The target is a TF-B3 domain-containing protein from Corchorus, the jute genus, and the sequence used here may be just one domain of it.

Target sequence: MKLFEKVLTQTDIEKRLAVPTASLPQLGFGNGHANHYVDLVVKDSTERVWSFRCSTRLTGNHPKPYLSSGWLEFVQTKGLAINDVLHLYKEEDEASGAQFRIKVQRNISLFGQPIWADL

The binder is an antibody Fv, and it starts as: VH: EVQLQQSGAELVKPGSSVKISCKTSGDTSTSYNINWVKQSHGKSLEWIGNIFAKSGSTRYNQKFKGKATLTVDKSSSTAYIQLNSLTSEDSAVYYCARQETGLAGPLALALAYWGQGTTLTVSS VL: DIVMTQSPASLSASVGDTVTITCRASEFIGNELTWYQQKQGGSPQLLVYANFNLADAVPSRFSGSGSGTQFSLKINRLQPEDFGTYYCQHNWTENWAFGGGTKLEIK

Here is the predicted structure of the unmutated complex.
């Protein structure tokens, strides 16, 4: 099940990933606890495991969730850039120990045709 | 409190097979892997593989494919490792360890509970 | 496969000392590092997971640090129960691997 997809911005690449607020319940926020963060275990398309901290900032009365710890290492390792597209899915394999799957794609030209390449 | 109880020490001849058990008690969860770890000479640790208690799905370290076979009996909450074609290099302590795959967060990747170990001695 | 290299292989220290044990991964593993403690005659026990998180009942005098390929376990104010062997392990890829261990002995 897809939780969200996002076109990466300059802030996402340089600082932290802003996370759509609608996805917070599926990430484990708001389960009657006052945690300001949740730690996510995520597998990529090559079966590598990434740990991200998803934290909530408040701007006024509105939560502004973001990935901080682990995120910039992911950006650097994958060579992510502005306009790459991030997809987050719920993990279907109960045995994996990860809660989510992540895929990042880039629009490139192959033989003169635009395609989305997995990173 | 989750506890893992392994079967007793084994003394066996080269070329034979052995089956070591690991019984889980203390809860009713099936959302866990049983991992098997070999400790040679009281120092080196090697991950052998794991098995998901709910489905019996297995993963193996490539080094141990053909050497080790992992199974689980859900009705008795017991996991097994079978080691085949034994040689003196298989002499070691074998641990089972429980990984709580149902937890949220990175603790779900850690080996939270360990059995007491089973000493295997392969001698002529 | 990813090789985990621990140093030192052994270390002598006194109660009350502060010690640091290191673990190097042969390639990038992010923060996907776990520490186990094995006391003499016992099984390994979970100590630190995801590099920074202490397992239940582990005293705060233990801490993990580092990232990428270089990691450390720091033990402040050593207690008699801290002597034993420490193992690092990566969770980065499907083929998990342990370091060779660091034996911490009383001086």
């Amino acid at each position: 099940m897809k939780l969200f997809e996002k076109v990466l911005t300059q802030t996402d690449i340089e600082k932290r990933l802003a996370v759509p607020t609608a996805s917070l319940p599926q990430l484990g926020f708001g389960n009657g606890h006052a945690n300001h963060y949740v730690d996510l275990v995520v597998k990529d398309s090559t079966e590598r495991v990434w740990s991200f901290r998803c934290s909530t900032r408040l701007t006024g009365n509105h939560p502004k969730p973001y990935l901080s710890s682990g995120w910039l290492e992911f950006v650097q390792t994958k060579g992510l850039a502005i306009n790459d597209v991030l997809h987050l899915y719920k993990e279907e394999d109960e045995a994996s120990g990860a809660q989510f799957r992540i895929k990042v794609q880039r629009n490139i030209s192959l033989f003169g045709q635009p395609i989305w390449a997995d990173l | 409190e989750v506890q893992l109880q392994q079967s007793g020490a084994e003394l066996v001849k080269p070329g034979s097979s052995v089956k070591i058990s690991c019984k889980t008690s203390g809860d009713t969860s099936t959302s866990y892997n049983i991992n098997w770890v070999k400790q040679s000479h009281g120092k080196s640790l090697e991950w052998i593989g794991n098995i998901f208690a709910k489905s019996g799905s297995t993963r193996y370290n490539q080094k141990f494919k053909g050497k080790a076979t992992l199974t689980v009996d859900k009705s008795s909450s017991t996991a097994y490792i079978q080691l085949n074609s034994l040689t003196s290099e298989d002499s070691a302590v074998y641990y089972c360890a429980r990984q709580e795959t149902g937890l949220a967060g990175p603790l779900a990747l850690a080996l939270a509970y360990w059995g007491q170990g089973t000493t295997l001695t392969v001698s002529s | 496969d990813i090789v985990m290299t621990q140093s030192p292989a052994s270390l002598s220290a006194s109660v009350g000392d502060t010690v640091t044990i290191t673990c190097r991964a042969s390639e990038f593993i992010g923060n996907e590092l776990t520490w186990y403690q094995q006391k003499q005659g016992g099984s390994p026990q979970l100590l630190v997971y995801a590099n920074f998180n202490l397992a239940d009942a582990v005293p705060s005098r233990f801490s993990g640090s580092g990232s990428g390929t270089q990691f450390s376990l720091k033990i402040n104010r050593l207690q008699p129960e801290d002597f034993g062997t420490y193992y690092c392990q990566h969770n980065w890829t499907e083929n998990w691997a342990f370091g060779g261990g660091t034996k911490l002995e009383i001086k």

The site spans several strands of the target, which contribute D39, V41, S69 and the run from E47 to R53. On one side is a helix carrying E73 and Q76. On the other, a short helical stretch holding E94 and A95 leads into a loop from G97 to Q99. At the outset, the heavy chain (HC) covers V41 and the region around E94, while the light chain (LC) lies against R48 to S51 and reaches E73.

Binder residues always carry HC or LC and are numbered sequentially along each chain, not by an antibody scheme. Residues without a prefix belong to the target. Every structure and every effect on binding described here comes from computation, not experiment. Each variant is built on, and compared with, the best design so far, called the parent.

## HC A108R/LC G30S

The prediction for HC A108R/LC G30S: probably a better binder. In CDR-H3, the small HC A108 touches only G97. Arginine reaches further, lying against V41, G97 and Q99 and hydrogen bonding to the G97 backbone. In CDR-L1, LC G30 has no steady contact, whereas serine offers a hydroxyl that bonds to E73.

These additions appear to outweigh a few contacts lost by HC T101 and HC L109, though the credit can't be divided between the swaps. Both are carried forward.

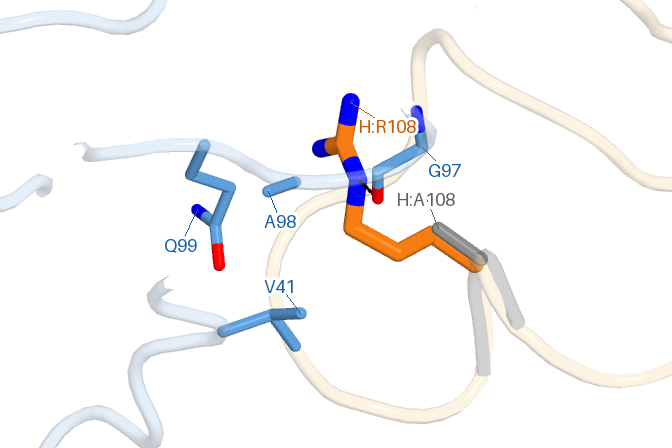
HC A108R beside V41, G97, A98 and Q99, with the old side chain in gray, the new one in orange and target residues in blue. These views use one predicted model apiece and draw its polar contacts as dashes; some don't hold up in repeat predictions, and the text doesn't count them.

## LC S30I/N31S

As a result of LC S30I/N31S, predicted affinity drops sharply. In the parent, these CDR-L1 neighbors both face E73, with LC S30 hydrogen bonding to it and LC N31 only grazing it. Isoleucine can't make that bond and puts a greasy branch near a carboxylate, which may be part of the trouble. The variant can't be placed reliably on the target, however, so there are no new contacts to inspect. The parent stays.

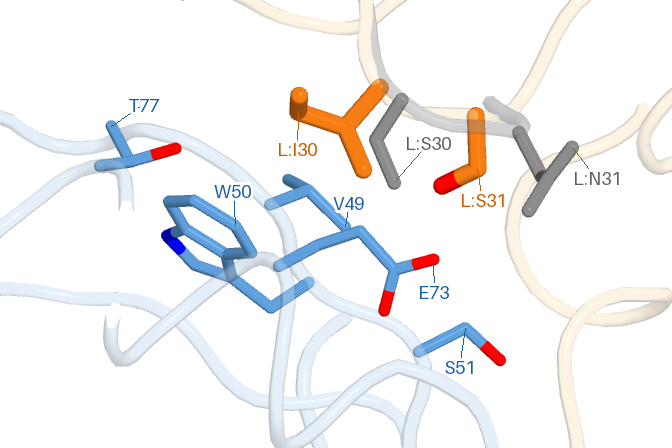
LC S30I/N31S, shown with V49, W50, S51, E73 and T77.

## HC F52H

If HC F52H is applied, binding is expected to go up. The CDR-H2 phenylalanine rests against E94 and A95. Histidine keeps a flat ring against E94 and adds a hydrogen bond to it, so a polar ring plausibly suits this acidic spot better.

The surroundings adjust too. HC N50 bonds to the A95 backbone, HC S57 bonds to D93 and HC R59 forms a salt bridge with E47, while HC K54 gives up its bridge to E94. This variant becomes the parent.

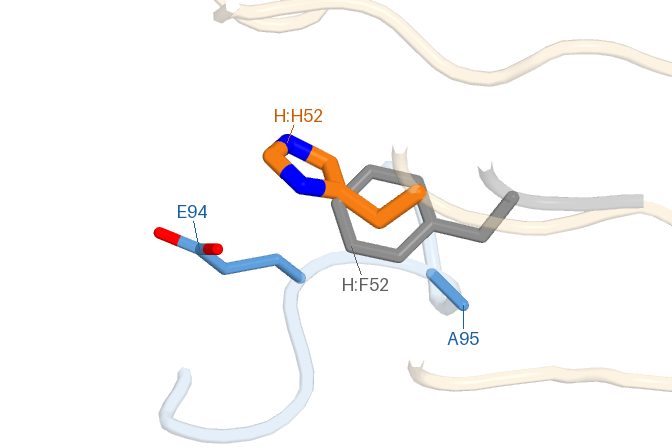
HC F52H next to E94 and A95.

## HC R108S

Relative to the parent, HC R108S makes the Fv a much poorer binder in the model. Serine keeps the hydrogen bond to the G97 backbone and even adds one to Q99, but it loses the arginine's snug contact with V41 and Q99. Several of CDR-H2's recently gained hydrogen bonds also disappear, although other contacts form around E94.

The likely lesson is that this CDR-H3 position needs reach and surface, which hydrogen bonds alone don't replace. HC R108 stays.

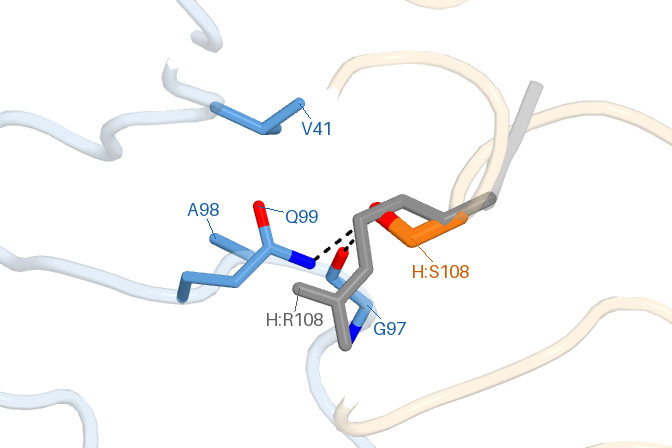
HC R108S with V41, G97, A98 and Q99.

## HC A104D/LC F28P

For the HC A104D/LC F28P variant, the computed strength of binding shrinks. HC A104, in CDR-H3, just brushes D39 and Q99. Aspartate gains a hydrogen bond to Q99, but may bring negative charge uncomfortably near D39. In CDR-L1, the ring of LC F28 leans on E73, while proline makes no lasting contact. Either swap could account for the decline, and neither is kept.

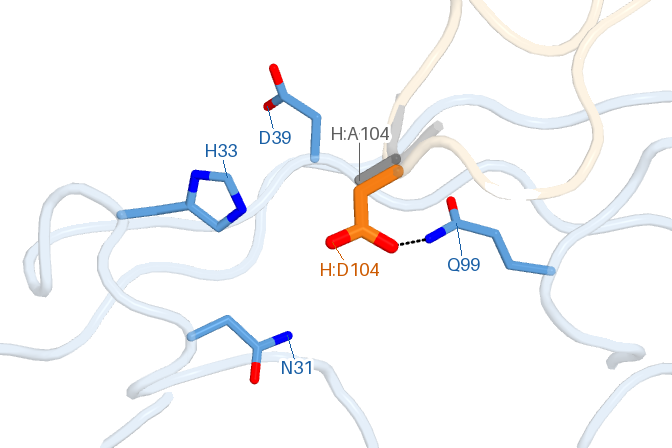
HC A104D and the target's N31, H33, D39 and Q99.

## LC N91M

The modelled verdict on LC N91M: probably a far worse binder. This CDR-L3 position makes only glancing contact with V49, before and after. Elsewhere, HC G105 loses a backbone hydrogen bond to Q99 and a few new contacts appear. None of that explains so large a drop. The asparagine may help shape the binder's own loops, but that is a guess. It remains in the parent.

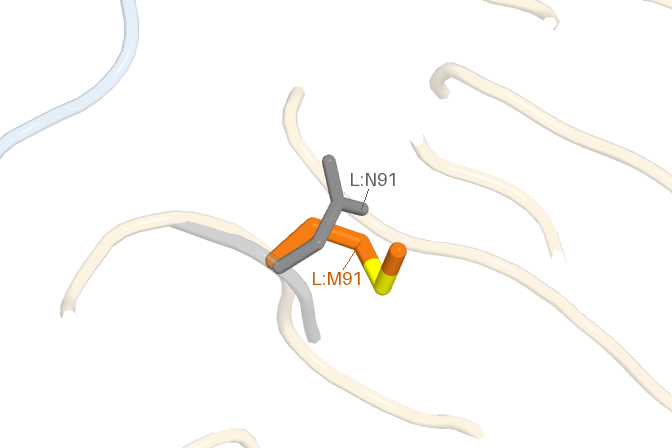
LC N91M, with no target residue close enough to be drawn.

## HC R59H/L109H

With HC R59H/L109H, predicted affinity falls steeply. In CDR-H2, HC R59 forms salt bridges with E47 and D93 and lies against A95 and S96, although it also sits near the positive K43 and R101. In CDR-H3, HC L109 covers V41 and G97.

Histidine is shorter than arginine and mostly uncharged, and it is more polar than leucine, so both sets of contacts could suffer. No dependable model of the complex emerges to tell us which matters more. Both swaps are dropped.

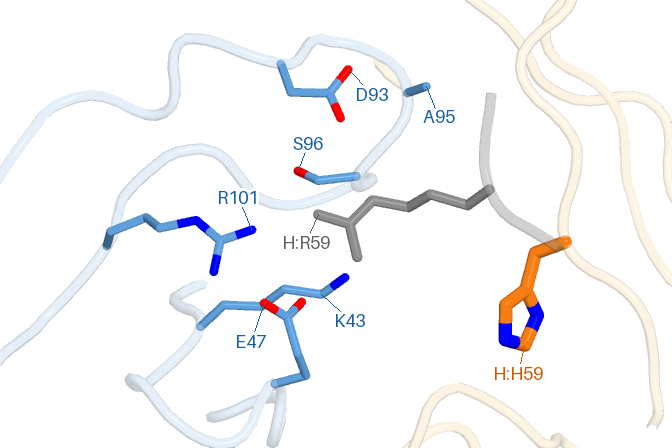
HC R59H among K43, E47, D93, A95, S96 and R101.

## HC S31R/LC W92G

If HC S31R/LC W92G is applied, the model has binding going up. HC S31, in CDR-H1, has no steady partner, but arginine stretches to E94, lying along it and forming a salt bridge. In CDR-L3, glycine gives up the tryptophan's contacts with R48 and W50. It keeps the backbone-to-backbone hydrogen bond with V49, which needs no side chain.

The whole pose shifts. LC E27 gains a salt bridge with R48 and HC T101 settles against E94, while HC N50 and HC S57 lose their bonds to A95 and D93. The new charge pairs may drive the gain, or removing the bulky ring may let the Fv seat differently. The two swaps go forward together.

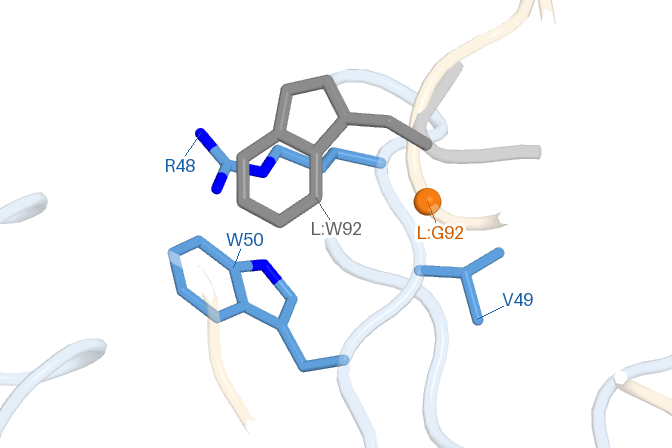
LC W92G alongside R48, V49 and W50.

## HC R31L/S55W

Compared with the parent, HC R31L/S55W is predicted to be a far poorer binder. Leucine can't form the salt bridge with E94 and holds no steady contact at all. In CDR-H2, HC S55 merely skims A95, and the much larger tryptophan finds no partner. HC N33 also loses its hydrogen bond to the A95 backbone. A weakened grip around E94 is the likely cause, though the swaps aren't tested separately. The parent is unchanged.

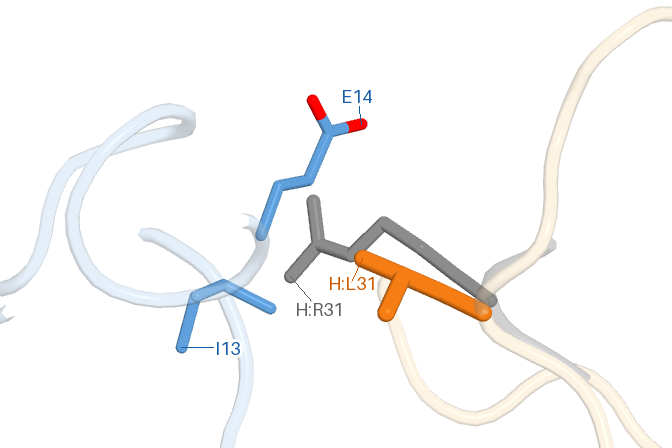
HC R31L with I13 and E14, the old binder laid onto the new pose.

## HC R31Y/R59D

For HC R31Y/R59D, the expected strength of binding shrinks dramatically. Tyrosine removes the positive charge that pairs with E94. HC R59 by now only grazes S96, but aspartate reverses its charge near an acidic part of the target. Poorer charge matching is a reasonable inference, though the model finds no convincing placement to support it. Both arginines stay.

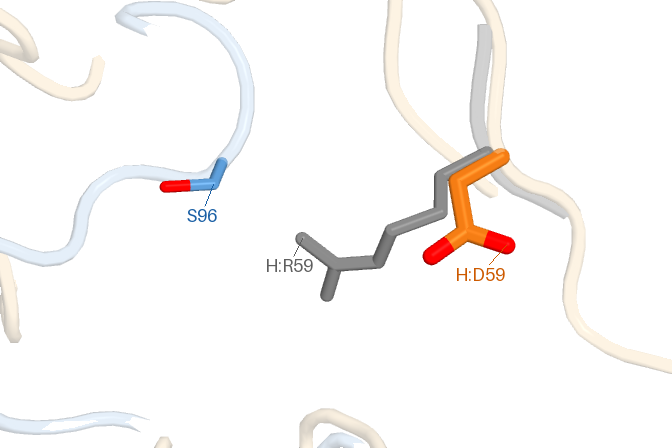
HC R59D near S96, with the variant laid onto the earlier design's pose.

## HC G102A

The prediction for HC G102A: probably a neutral change. Glycine and alanine alike have only fleeting contact with E94 from this CDR-H3 position, and the one loss elsewhere is LC N31's close fit against S69. The added methyl seems to be tolerated without finding anything useful to do, so the parent stands.

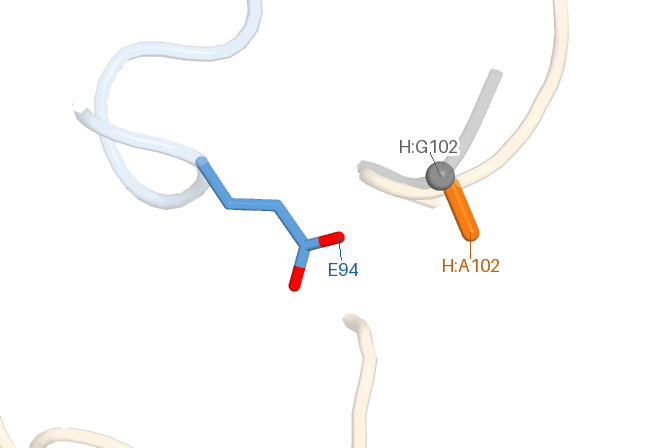
HC G102A beside E94.

## LC N31R/E32I

After LC N31R/E32I, computed affinity roughly holds. In the shifted pose, LC N31 anchors CDR-L1 with a web of hydrogen bonds to S51 and S69. Arginine trades these for a salt bridge with D39, staying against S69 but approaching the like-charged R53. LC E32 touches W50 and bonds to the S51 backbone, whereas isoleucine makes a hydrophobic contact with V49.

LC S30 loses its hold on F52 and G70, while the heavy chain adds bonds to E94 and Q99. Gains and losses appear to cancel, and the variant isn't adopted.

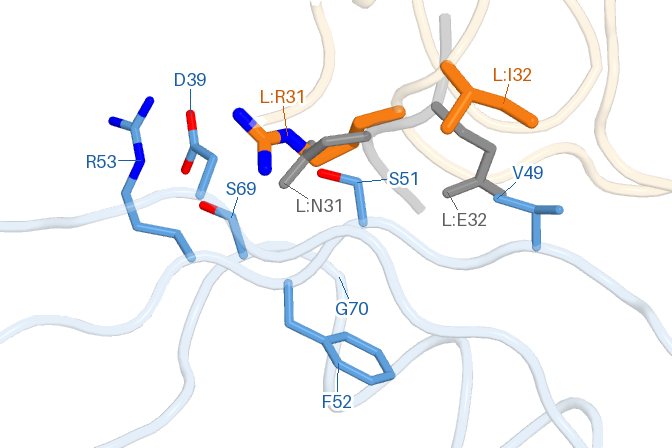
LC N31R/E32I with D39, V49, S51, R53 and S69.

## HC R31K/LC N31Y

If HC R31K/LC N31Y is applied, predicted binding goes down a long way. Lysine keeps the positive charge, yet it scarcely reaches E94 and the salt bridge is gone. Tyrosine still touches and bonds to S51 and S69, but with a thinner network than the asparagine's. Nearby, LC F28 comes off E73 and LC S30 off F52.

Arginine's longer reach and broad guanidinium group may matter as much as its charge, although the bulky tyrosine could share the blame. Neither swap is retained.

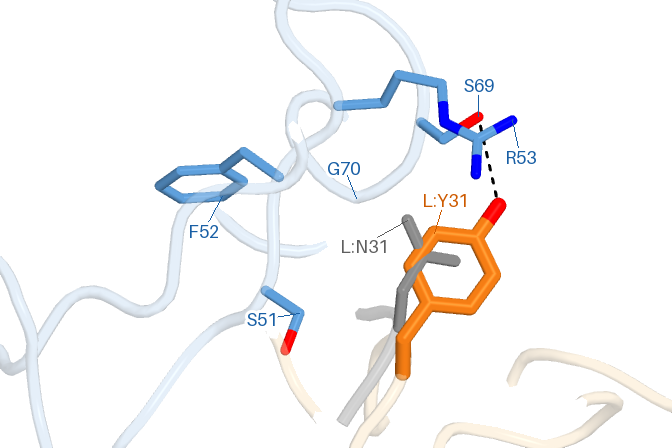
LC N31Y with S51, F52, R53, S69 and G70.

## LC F28S/E32I

Relative to the parent, LC F28S/E32I gives a poorer binder by prediction. Serine preserves the backbone hydrogen bond to R48 and adds a bond to E73, but the phenylalanine's cover over E73 and Q76 is gone. Isoleucine exchanges the W50 contact and S51 bond for nonpolar contact with V49 and S51. LC E27 also loses its salt bridge with R48.

LC E32I was part of a neutral pair earlier, and both variants lacking LC F28 fare worse. That points toward the missing ring without proving it. The parent stays.

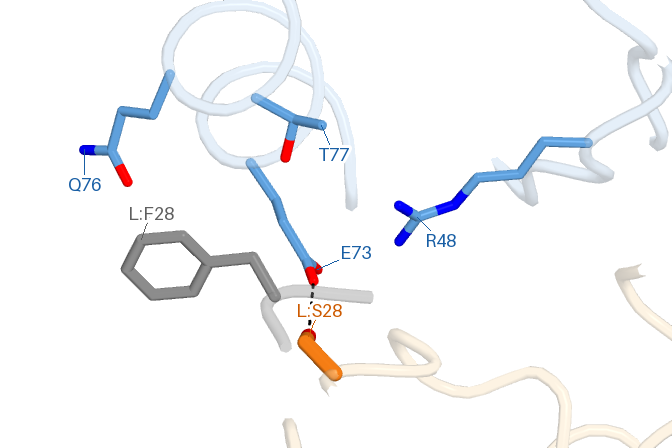
LC F28S with R48, E73, Q76 and T77.

## HC R108A/LC E32H

For the HC R108A/LC E32H variant, the modelled strength of binding declines. HC R108 spans V41, G97, A98 and Q99, while alanine reaches only G97. Histidine at LC 32 leaves W50 for V49 and still hydrogen bonds to S51.

CDR-H3 picks up backbone bonds to Q99, but HC P106 slips off D39 and HC L109 off V41. As with serine at HC 108, a short side chain seems to leave this patch underfilled, although the histidine may contribute too. The variant is set aside.

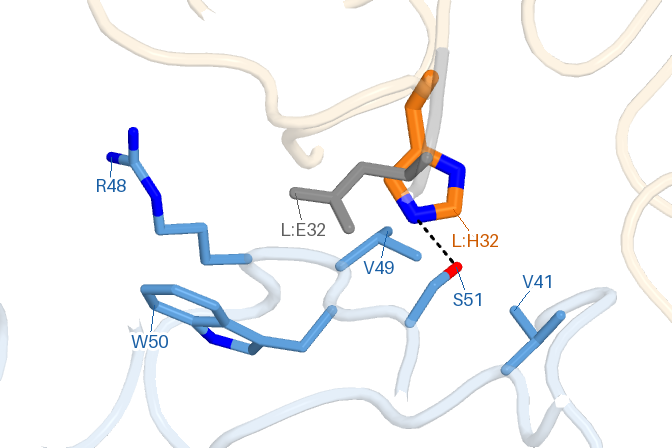
LC E32H with V41, R48, V49, W50 and S51.

## What this target wants

The best design overall carries HC S31R/F52H/A108R and LC G30S/W92G. It is predicted to bind far better than the starting Fv, and its interface is modelled with confidence.

Final design: VH: EVQLQQSGAELVKPGSSVKISCKTSGDTSTRYNINWVKQSHGKSLEWIGNIHAKSGSTRYNQKFKGKATLTVDKSSSTAYIQLNSLTSEDSAVYYCARQETGLAGPLRLALAYWGQGTTLTVSS VL: DIVMTQSPASLSASVGDTVTITCRASEFISNELTWYQQKQGGSPQLLVYANFNLADAVPSRFSGSGSGTQFSLKINRLQPEDFGTYYCQHNGTENWAFGGGTKLEIK

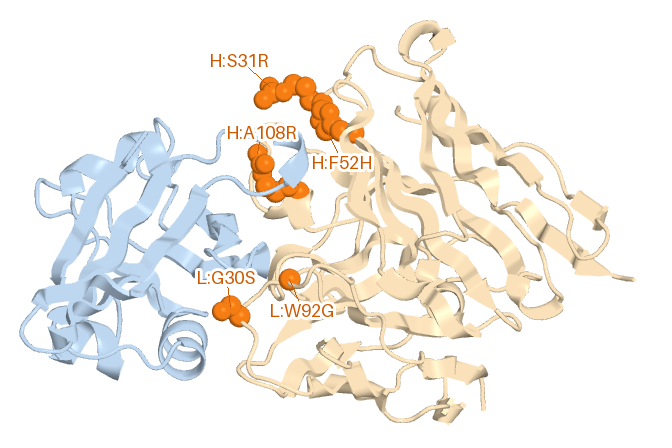
The final complex, with the target in pale blue, the binder in pale orange and the side chains that differ from the start as orange spheres.

On the heavy chain, the predictions favor two arginines with different jobs. HC R31 pairs with E94, and every variant replacing it does much worse, even with lysine, though each carries a second swap. HC R108 spreads across V41 and the G97 to Q99 loop, flanked by HC P106 on D39 and HC L109 on V41. Histidine is preferred to phenylalanine at HC 52, where it ends up against A95, whose backbone bonds to HC N33.

On the light chain, the predictions favor an aromatic ring at LC 28 over E73 and Q76, and an acidic LC E27 opposite R48. Small polar side chains suit LC 30 and LC 31, bonding to G70, S51 and S69, although LC N31R/E32I is an even trade. Glycine suffices at LC 92, where the backbone makes the bond to V49.

The computed results argue against shortening HC R108, giving up the ring of LC F28 or putting methionine at LC 91. They also suggest caution in replacing HC R59 or HC L109. Above all, they warn against trading a well-fitted side chain for an extra hydrogen bond, since several variants gain one and still come out behind.